# A nanobody against the UPF0235 protein ENQ84_09470

The starting design is a 114-residue nanobody (VHH) directed at ENQ84_09470, a UPF0235 protein from Chloroflexota. Nothing here is measured in a laboratory: structures and outcomes alike are computed.

Target sequence: MTRHNVTLRDGRRGSALFVFVTPRSKRTEIVGLREDDTLHIRLAAPPIAGKANRELIRFLAEFLAVPPSQIEIVAGASGRKKLVSILGLDPDNVQEKLTQLRASSSQHP

Starting design: QVQLVETGGGLVQPGGSLRLSCTASGFSLALFSVTWYRQAPGKQRELVAVIRGILRSTNYTDSVRGRFTISRDNTKNMVYLQMNSLKPEDTAVYYCNVANTDSWGQGTQVTVSS

A model of the two together, with the target as the first chain:
């Protein structure tokens, strides 16, 4: 089956990363990084795309300290693996936050 | 849409060295894992080395460990594969790719002639 190629926005204005979501969880939290640098996030939301996506955006906005309007799911909106764009946030800043999380604990944000 | 361009291949003698380069136009590689693969005629494409975008860790297939070094320079939007102590069995077309994509460039030919 041919996979759809992902269109990415120009990184000069923001960042992008892959996210894998697990809905129906007790808490919304980062589980960790997968081998391919896909960010695994549990969502306290049902597996309904609109609700899960809103919870994902809410959580990422809080974690990255940016307005939710700067976060867009640019591919995979109806699936569990998603490409997420964070406008106005430098990739180095995103990398630092995620690296700090890894250094502290893979189990907690 | 996400395509990388490989350069730096060529013909070298056994024991020689080459540095391959991988870049993308209009797309930042900074947070993505980049993998070098190679494919010799009649063989399946095989993983050579990976550099993670977020954790910056590297890993290598056993046959190149200690001889090849993958690195990145995000200010130039480049990923490199430094290949030392080259052997005839390293002869292949080398490709770089972003994880989770099926978009492949033309690759760059490395030929190690005994």
């Amino acid at each position: 089956m041919t996979r759809h190629n992902v269109t990415l926005r120009d990184g000069r204005r923001g960042s992008a990363l892959f996210v894998f979501v697990t809905p129906r969880s007790k808490r919304t939290e980062i589980v960790g990084l997968r081998e391919d640098d896909t960010l695994h996030i549990r969502l306290a939301a049902p597996p309904i795309a609109g609700k899960a996506n809103r919870e994902l955006i809410r959580f990422l906005a809080e974690f990255l300290a940016v307005p939710p309007s700067q976060i867009e799911i640019v591919a995979g909106a109806s699936g569990r693996k998603k490409l997420v764009s964070i406008l106005g946030l430098d990739p180095d800043n995103v990398q630092e936050k995620l690296t700090q999380l890894r250094a502290s604990s893979s189990q907690h944000p | 849409q996400v395509q990388l361009v490989e350069t730096g291949g060529g013909l070298v003698q056994p024991g020689g060295s080459l540095r391959l380069s991988c870049t993308a136009s209009g797309f930042s590689l900074a947070l993505f894992s980049v993998t070098w693969y190679r494919q010799a005629p009649g063989k399946q494409r095989e993983l050579v080395a990976v550099i993670r975008g977020i954790l910056r860790s590297t890993n290598y297939t056993d046959s190149v460990r200690g001889r090849f070094t993958i690195s990145r320079d995000n200010t130039k939007n480049m990923v490199y594969l430094q290949m030392n102590s080259l052997k005839p069995e390293d002869t292949a077309v080398y490709y770089c790719n972003v994880a989770n994509t099926d978009s492949w460039g033309q690759g760059t030919q490395v030929t190690v002639s005994s």

Numbering runs sequentially along each chain, without an antibody scheme.

The nanobody sits across the target's strands, a helix and the acidic turn around E35, D36 and D37. In CDR1, binder F27 rests on target L8, binder A30 and L31 meet the helix near target P91, and binder F32 covers target A16, F18 and L83. Binder S33, R52, G53 and I54 make polar contacts with target D37, and the isoleucine also nestles against target L33 and L98. In CDR3, binder N100 hydrogen-bonds to target D36, T38 and K81.

## F to L at position 27

Engineered into the starting design, the F to L mutation at position 27 roughly preserves predicted binding. The phenylalanine leans on target L8, while the smaller leucine finds no lasting partner, so that contact appears to contribute little. The starting design stays.

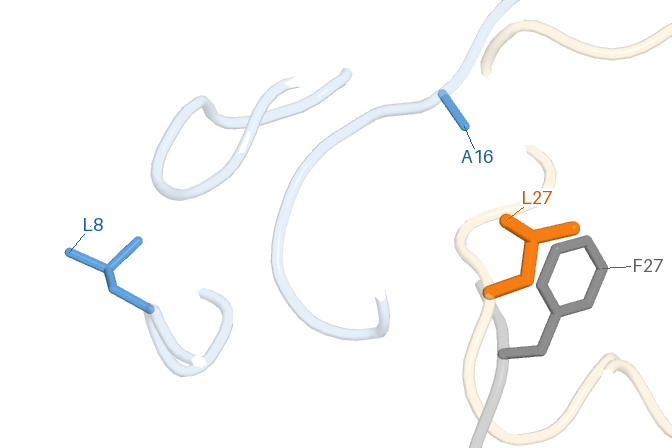
F to L at position 27 near target L8 and A16, with the old side chain gray, the new one orange and target residues blue. Only one of the repeated predictions is pictured each time, with dashes for its possible hydrogen bonds; a bond that most other predictions lack is treated as absent in the text.

## F to N at position 27, F to E at position 32

This step changes F to N at position 27 and F to E at position 32, and predicted binding declines. The binder's rings had covered target L8 and the patch of A16, F18 and L83. The variant cannot be placed reliably, but a carboxylate would plausibly suit that nonpolar patch poorly. Neither mutation is kept.

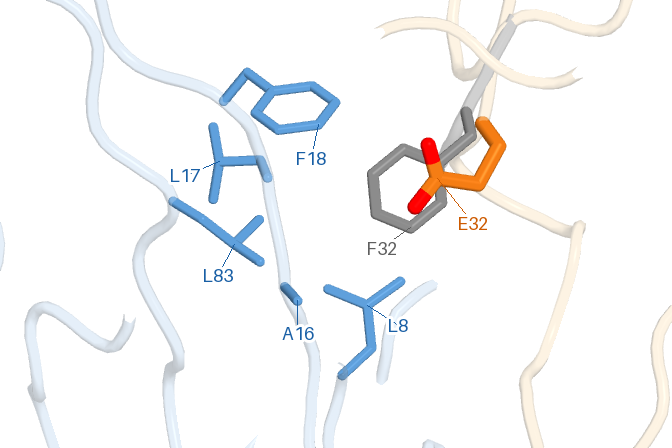
F to E at position 32, laid onto the earlier pose, with target A16, L17, F18 and L83.

## S to M at position 33, A to N at position 99

In this binder, S to M at position 33 with A to N at position 99 boosts predicted binding. Position 33 trades a hydrogen bond to target D37 for packing against target D36. Binder A99 had grazed target F18 and D36, and the asparagine only brushes D36. Binder R52 also loses its bond to the backbone of target R34. These contacts do not readily explain the gain. Both mutations are carried forward.

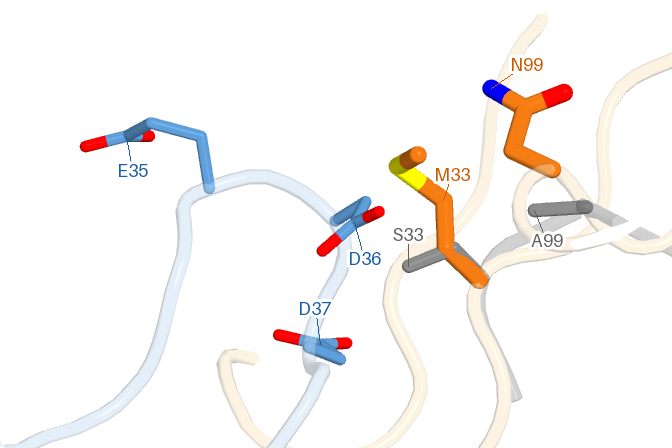
S to M at position 33 and A to N at position 99, with target E35, D36 and D37.

## I to L at position 54

The variant with I to L at position 54 is predicted to bind more weakly than the best design so far. Leucine keeps the packing against target L33, D37 and L98, but the backbone hydrogen bond to target T99 disappears. Isoleucine branches closer to the backbone and may fit this site more snugly. It is retained.

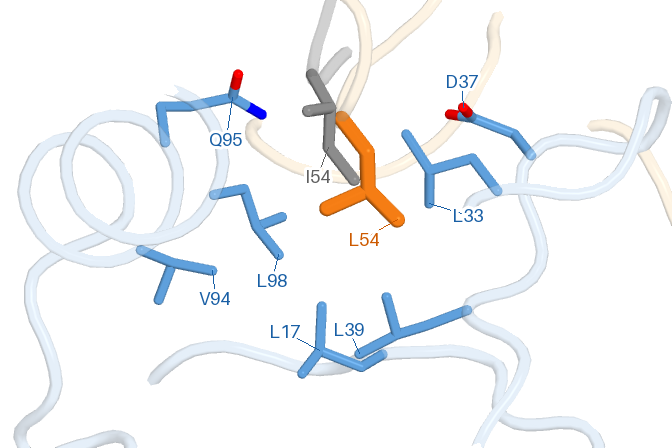
I to L at position 54 among target L33, D37, Q95 and L98.

## S to N at position 28, F to H at position 32

Introduced together, S to N at position 28 and F to H at position 32 greatly loosen predicted binding. Binder S28 had only skimmed target G14, A16 and P91, whereas binder F32 lay against target A16, L17, F18 and L83. No dependable pose emerges. The more polar ring is the likelier cause, though the mutations are not separated. Both are dropped.

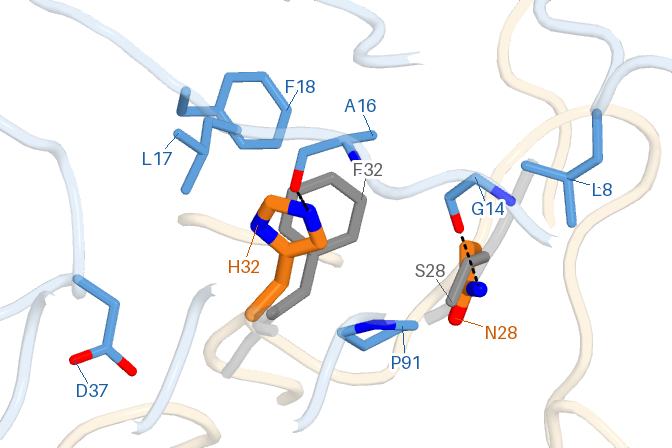
F to H at position 32 and S to N at position 28, with target G14, A16, F18 and P91.

## R to W at position 52, L to N at position 55

The binder receives R to W at position 52 and L to N at position 55, and the predicted outcome is a steep decline. Beforehand, the arginine bonds to the backbone of target E35 and the leucine rests on target R102. Afterwards, the binder's placement is uncertain. Losing a positive charge beside the acidic turn may contribute. The pair is discarded.

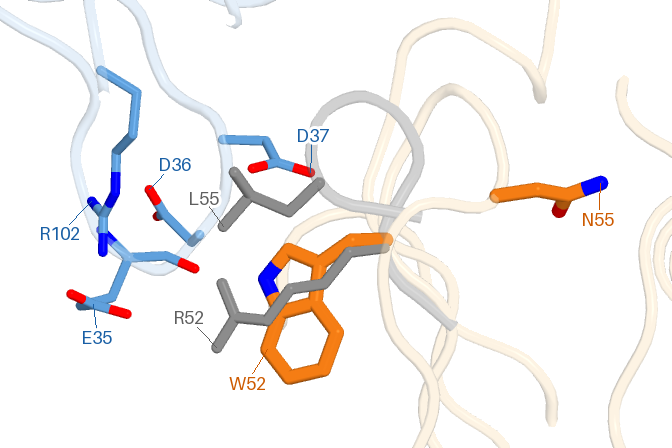
R to W at position 52 and L to N at position 55, laid onto the earlier pose, with target E35, D37 and R102.

## L to R at position 55

In this binder, L to R at position 55 greatly boosts predicted binding. Where leucine simply touched target R102, arginine hydrogen-bonds to the backbone of target L33 and R34, packs against L33 and D37, and engages D37 through a salt bridge and a backbone hydrogen bond. Binder F27 also gains packing against target V74 and L83. A guanidinium group suits backbone carbonyls and carboxylates, which apparently outweighs the like charge of nearby target R102. The mutation is carried forward.

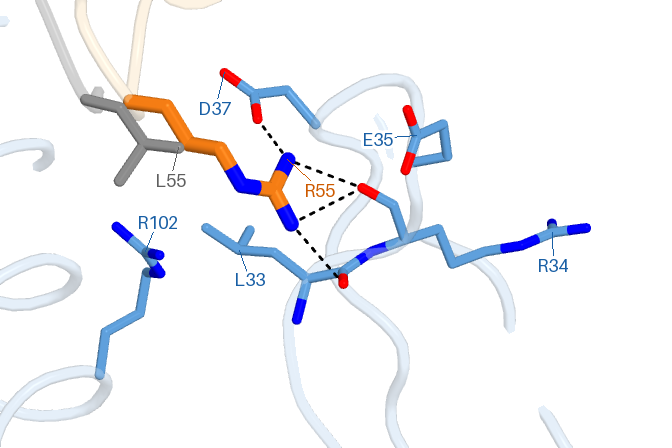
L to R at position 55, with target L33, R34, D37 and R102.

## N to A at position 99, N to S at position 100

With N to A at position 99 and N to S at position 100, computed binding is far weaker than that of the best design so far. In that design, binder N99 has settled against target F18, bonding to target T38, to the backbone of D36 and, through its own backbone, to K81. Alanine scarcely reaches F18 and D36. Serine turns the faint contacts of binder N100 with target D36 and K81 into hydrogen bonds, but the pose shifts and binder F27 leaves target V74. Both asparagines stay.

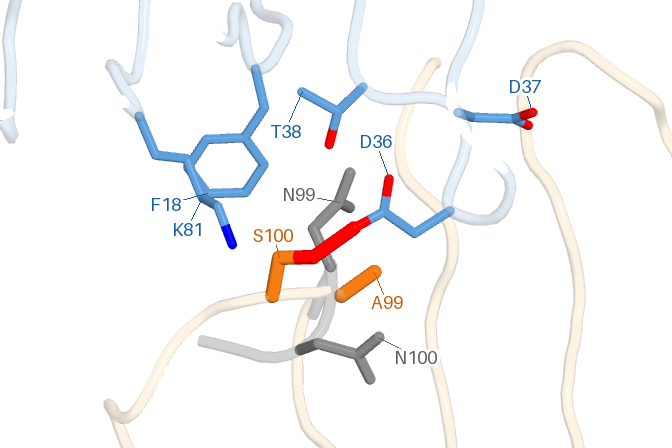
N to A at position 99 and N to S at position 100, with target F18, D36, T38 and K81.

## F to L at position 32, I to W at position 54

Built into the best design so far, F to L at position 32 and I to W at position 54 loosen modelled binding. Leucine holds target L17 and F18 but loses A16 and L83. Tryptophan gains target R102 but gives up D37, and binder R55 lets go of target L33, perhaps crowded by the larger ring. New contacts elsewhere, including a salt bridge from binder R52 to target D37, apparently do not compensate. Neither mutation is kept.

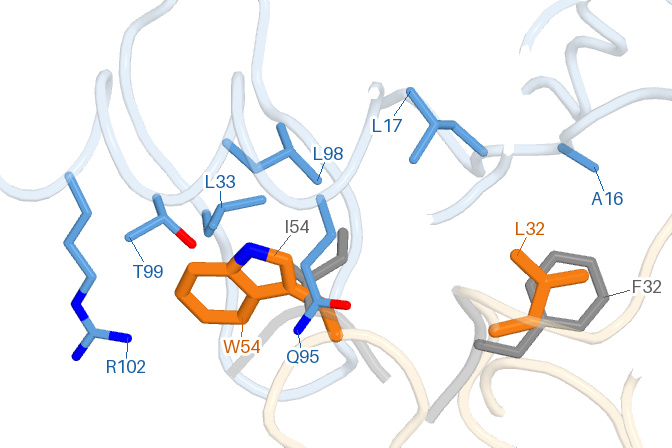
I to W at position 54 and F to L at position 32, with target A16, L17, L33, L98 and R102.

## N to A at position 99

This step changes N to A at position 99 alone, and predicted binding falls sharply. Alanine packs against target F18 and D36 and keeps the backbone bond to target K81, but a methyl group cannot replace the amide's hydrogen bonds to T38 and D36. Binder F27 and R55 also lose packing, suggesting that the asparagine steadies the wider interface. It is retained.

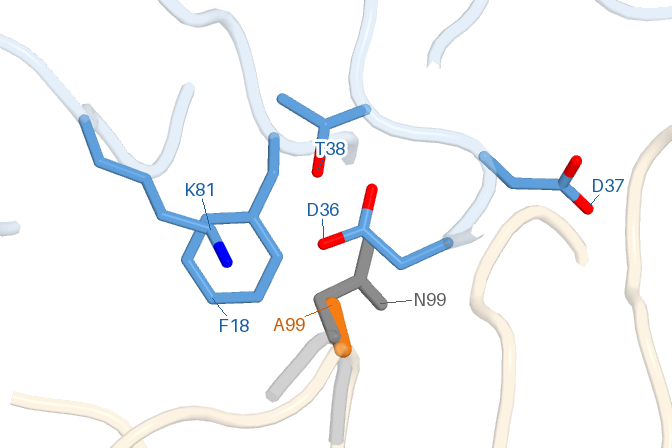
N to A at position 99, with target F18, D36, T38 and K81.

## N to R at position 99

In this binder, N to R at position 99 greatly reduces predicted binding. The asparagine's hydrogen bonds give way to glancing contact with target F18 and D36. The pose shifts, bringing binder N100 onto target F18 and taking binder F27 off target V74 and L83. Despite the acidic neighbors, arginine is probably too long for this site. It is not kept.

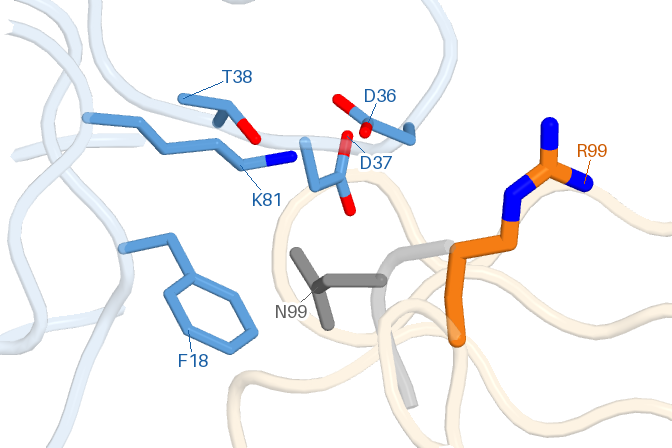
N to R at position 99, with target F18, D36, D37 and T38.

## M to F at position 33, R to K at position 56

The variant with M to F at position 33 and R to K at position 56 is expected to bind far more weakly than the best design so far. The methionine had rested on target D36, while the arginine formed a salt bridge with target D92 and a hydrogen bond with Q95. With no trustworthy pose, either the rigid ring or lysine's more limited hydrogen bonding could be responsible. Both are dropped.

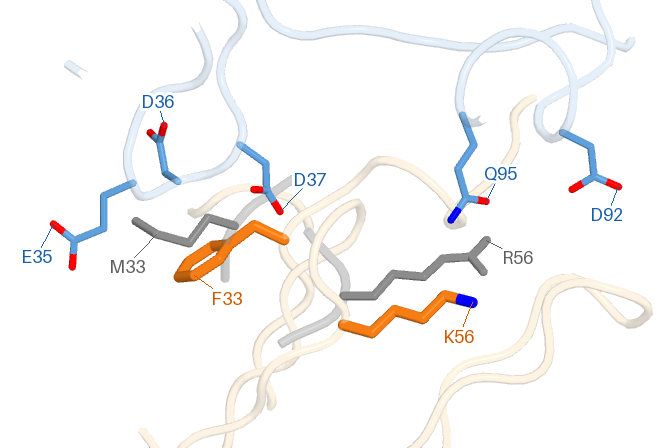
M to F at position 33 and R to K at position 56, with target D36, D92 and Q95.

## R to S at position 56

Engineered into the best design so far, R to S at position 56 greatly loosens predicted binding. Serine lacks the charge and reach with which arginine engages target D92 and Q95, and the complex is no longer modelled with confidence. This hold on the helix appears important, and arginine stays.

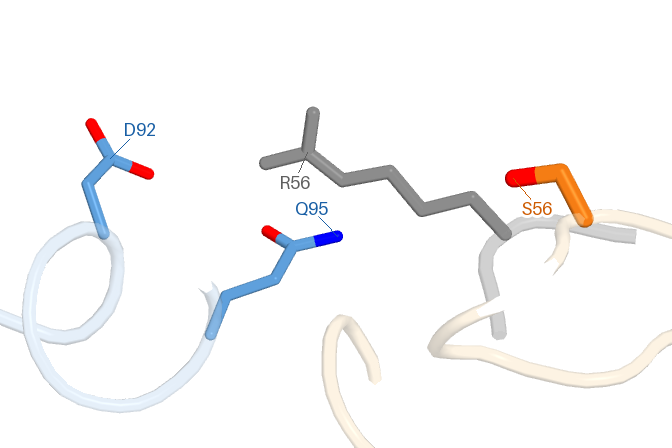
R to S at position 56, with target D92 and Q95.

## M to K at position 33, N to K at position 99

The binder receives M to K at position 33 and N to K at position 99, and predicted binding drops steeply. The original residues both contact target D36, with the asparagine also engaging target F18, T38 and K81. The variant has no reliable placement, which suggests that positive charge cannot substitute for a close fit here. Neither lysine is kept.

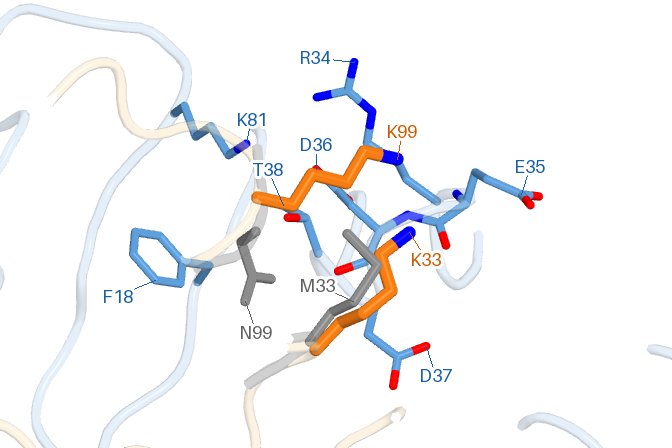
N to K at position 99 and M to K at position 33, laid onto the earlier pose, with target F18, D36, T38 and K81.

## L to F at position 29, T to I at position 58

In this binder, L to F at position 29 with T to I at position 58 improves predicted binding. Neither position touches the target consistently before or after, so contacts do not explain the result. An effect on the shape of CDR1 or CDR2 is possible. Both mutations are carried forward.

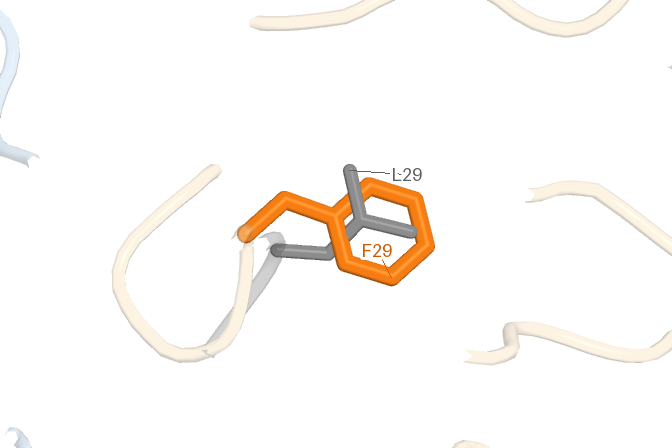
L to F at position 29, with no target residue close enough to be drawn.

## F to Y at position 32

With F to Y at position 32, predicted binding is far weaker than that of the best design so far. Phenylalanine fits against target A16, L17, F18 and L83, whereas the tyrosine variant yields no convincing pose. The added hydroxyl probably lacks room or a hydrogen-bonding partner on this nonpolar patch. Phenylalanine stays.

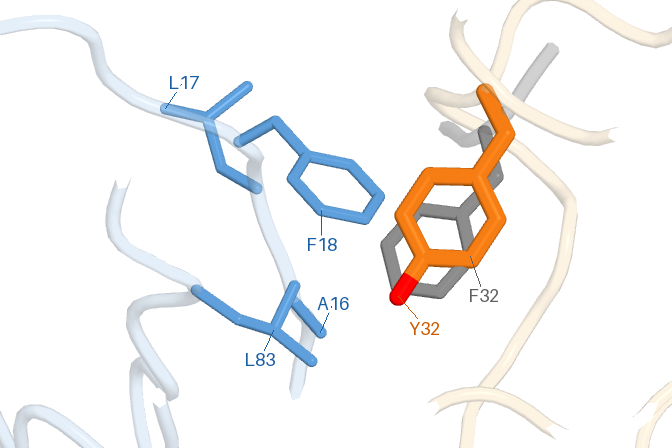
F to Y at position 32, with target A16, L17, F18 and L83.

## The final design and what the target favors

The best design overall carries S to M at position 33, A to N at position 99, L to R at position 55, L to F at position 29 and T to I at position 58. It is predicted to bind far better than the start, with a confidently modelled interface.

Final design: QVQLVETGGGLVQPGGSLRLSCTASGFSFALFMVTWYRQAPGKQRELVAVIRGIRRSINYTDSVRGRFTISRDNTKNMVYLQMNSLKPEDTAVYYCNVNNTDSWGQGTQVTVSS

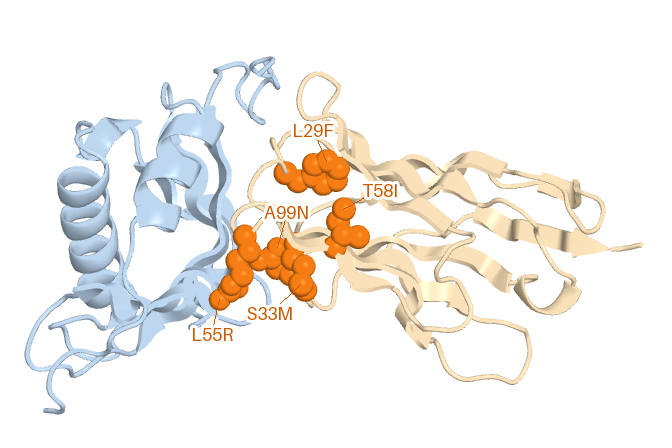
The final complex, with the target pale blue, the binder pale orange and side chains that differ from the start as orange spheres.

For the target's nonpolar surfaces, the predictions favor phenylalanine at binder position 32, over target A16, L17, F18 and L83, and isoleucine at binder position 54, against target L33 and L98. Around these they favor well-placed polar groups: binder R55 for target D37 and the nearby backbone, binder R56 for target D92 and Q95, and the compact amide of binder N99 for target D36 and T38. Binder M33, R52, F29 and I58 also belong to the favored design, though none is tested alone.

The predictions disfavor added polarity at position 32, even a subtle reshaping at 54, a short neutral side chain at 56, and either truncation or a long cation at 99. Positive charge near the acidic turn appears to help only where its geometry suits specific partners.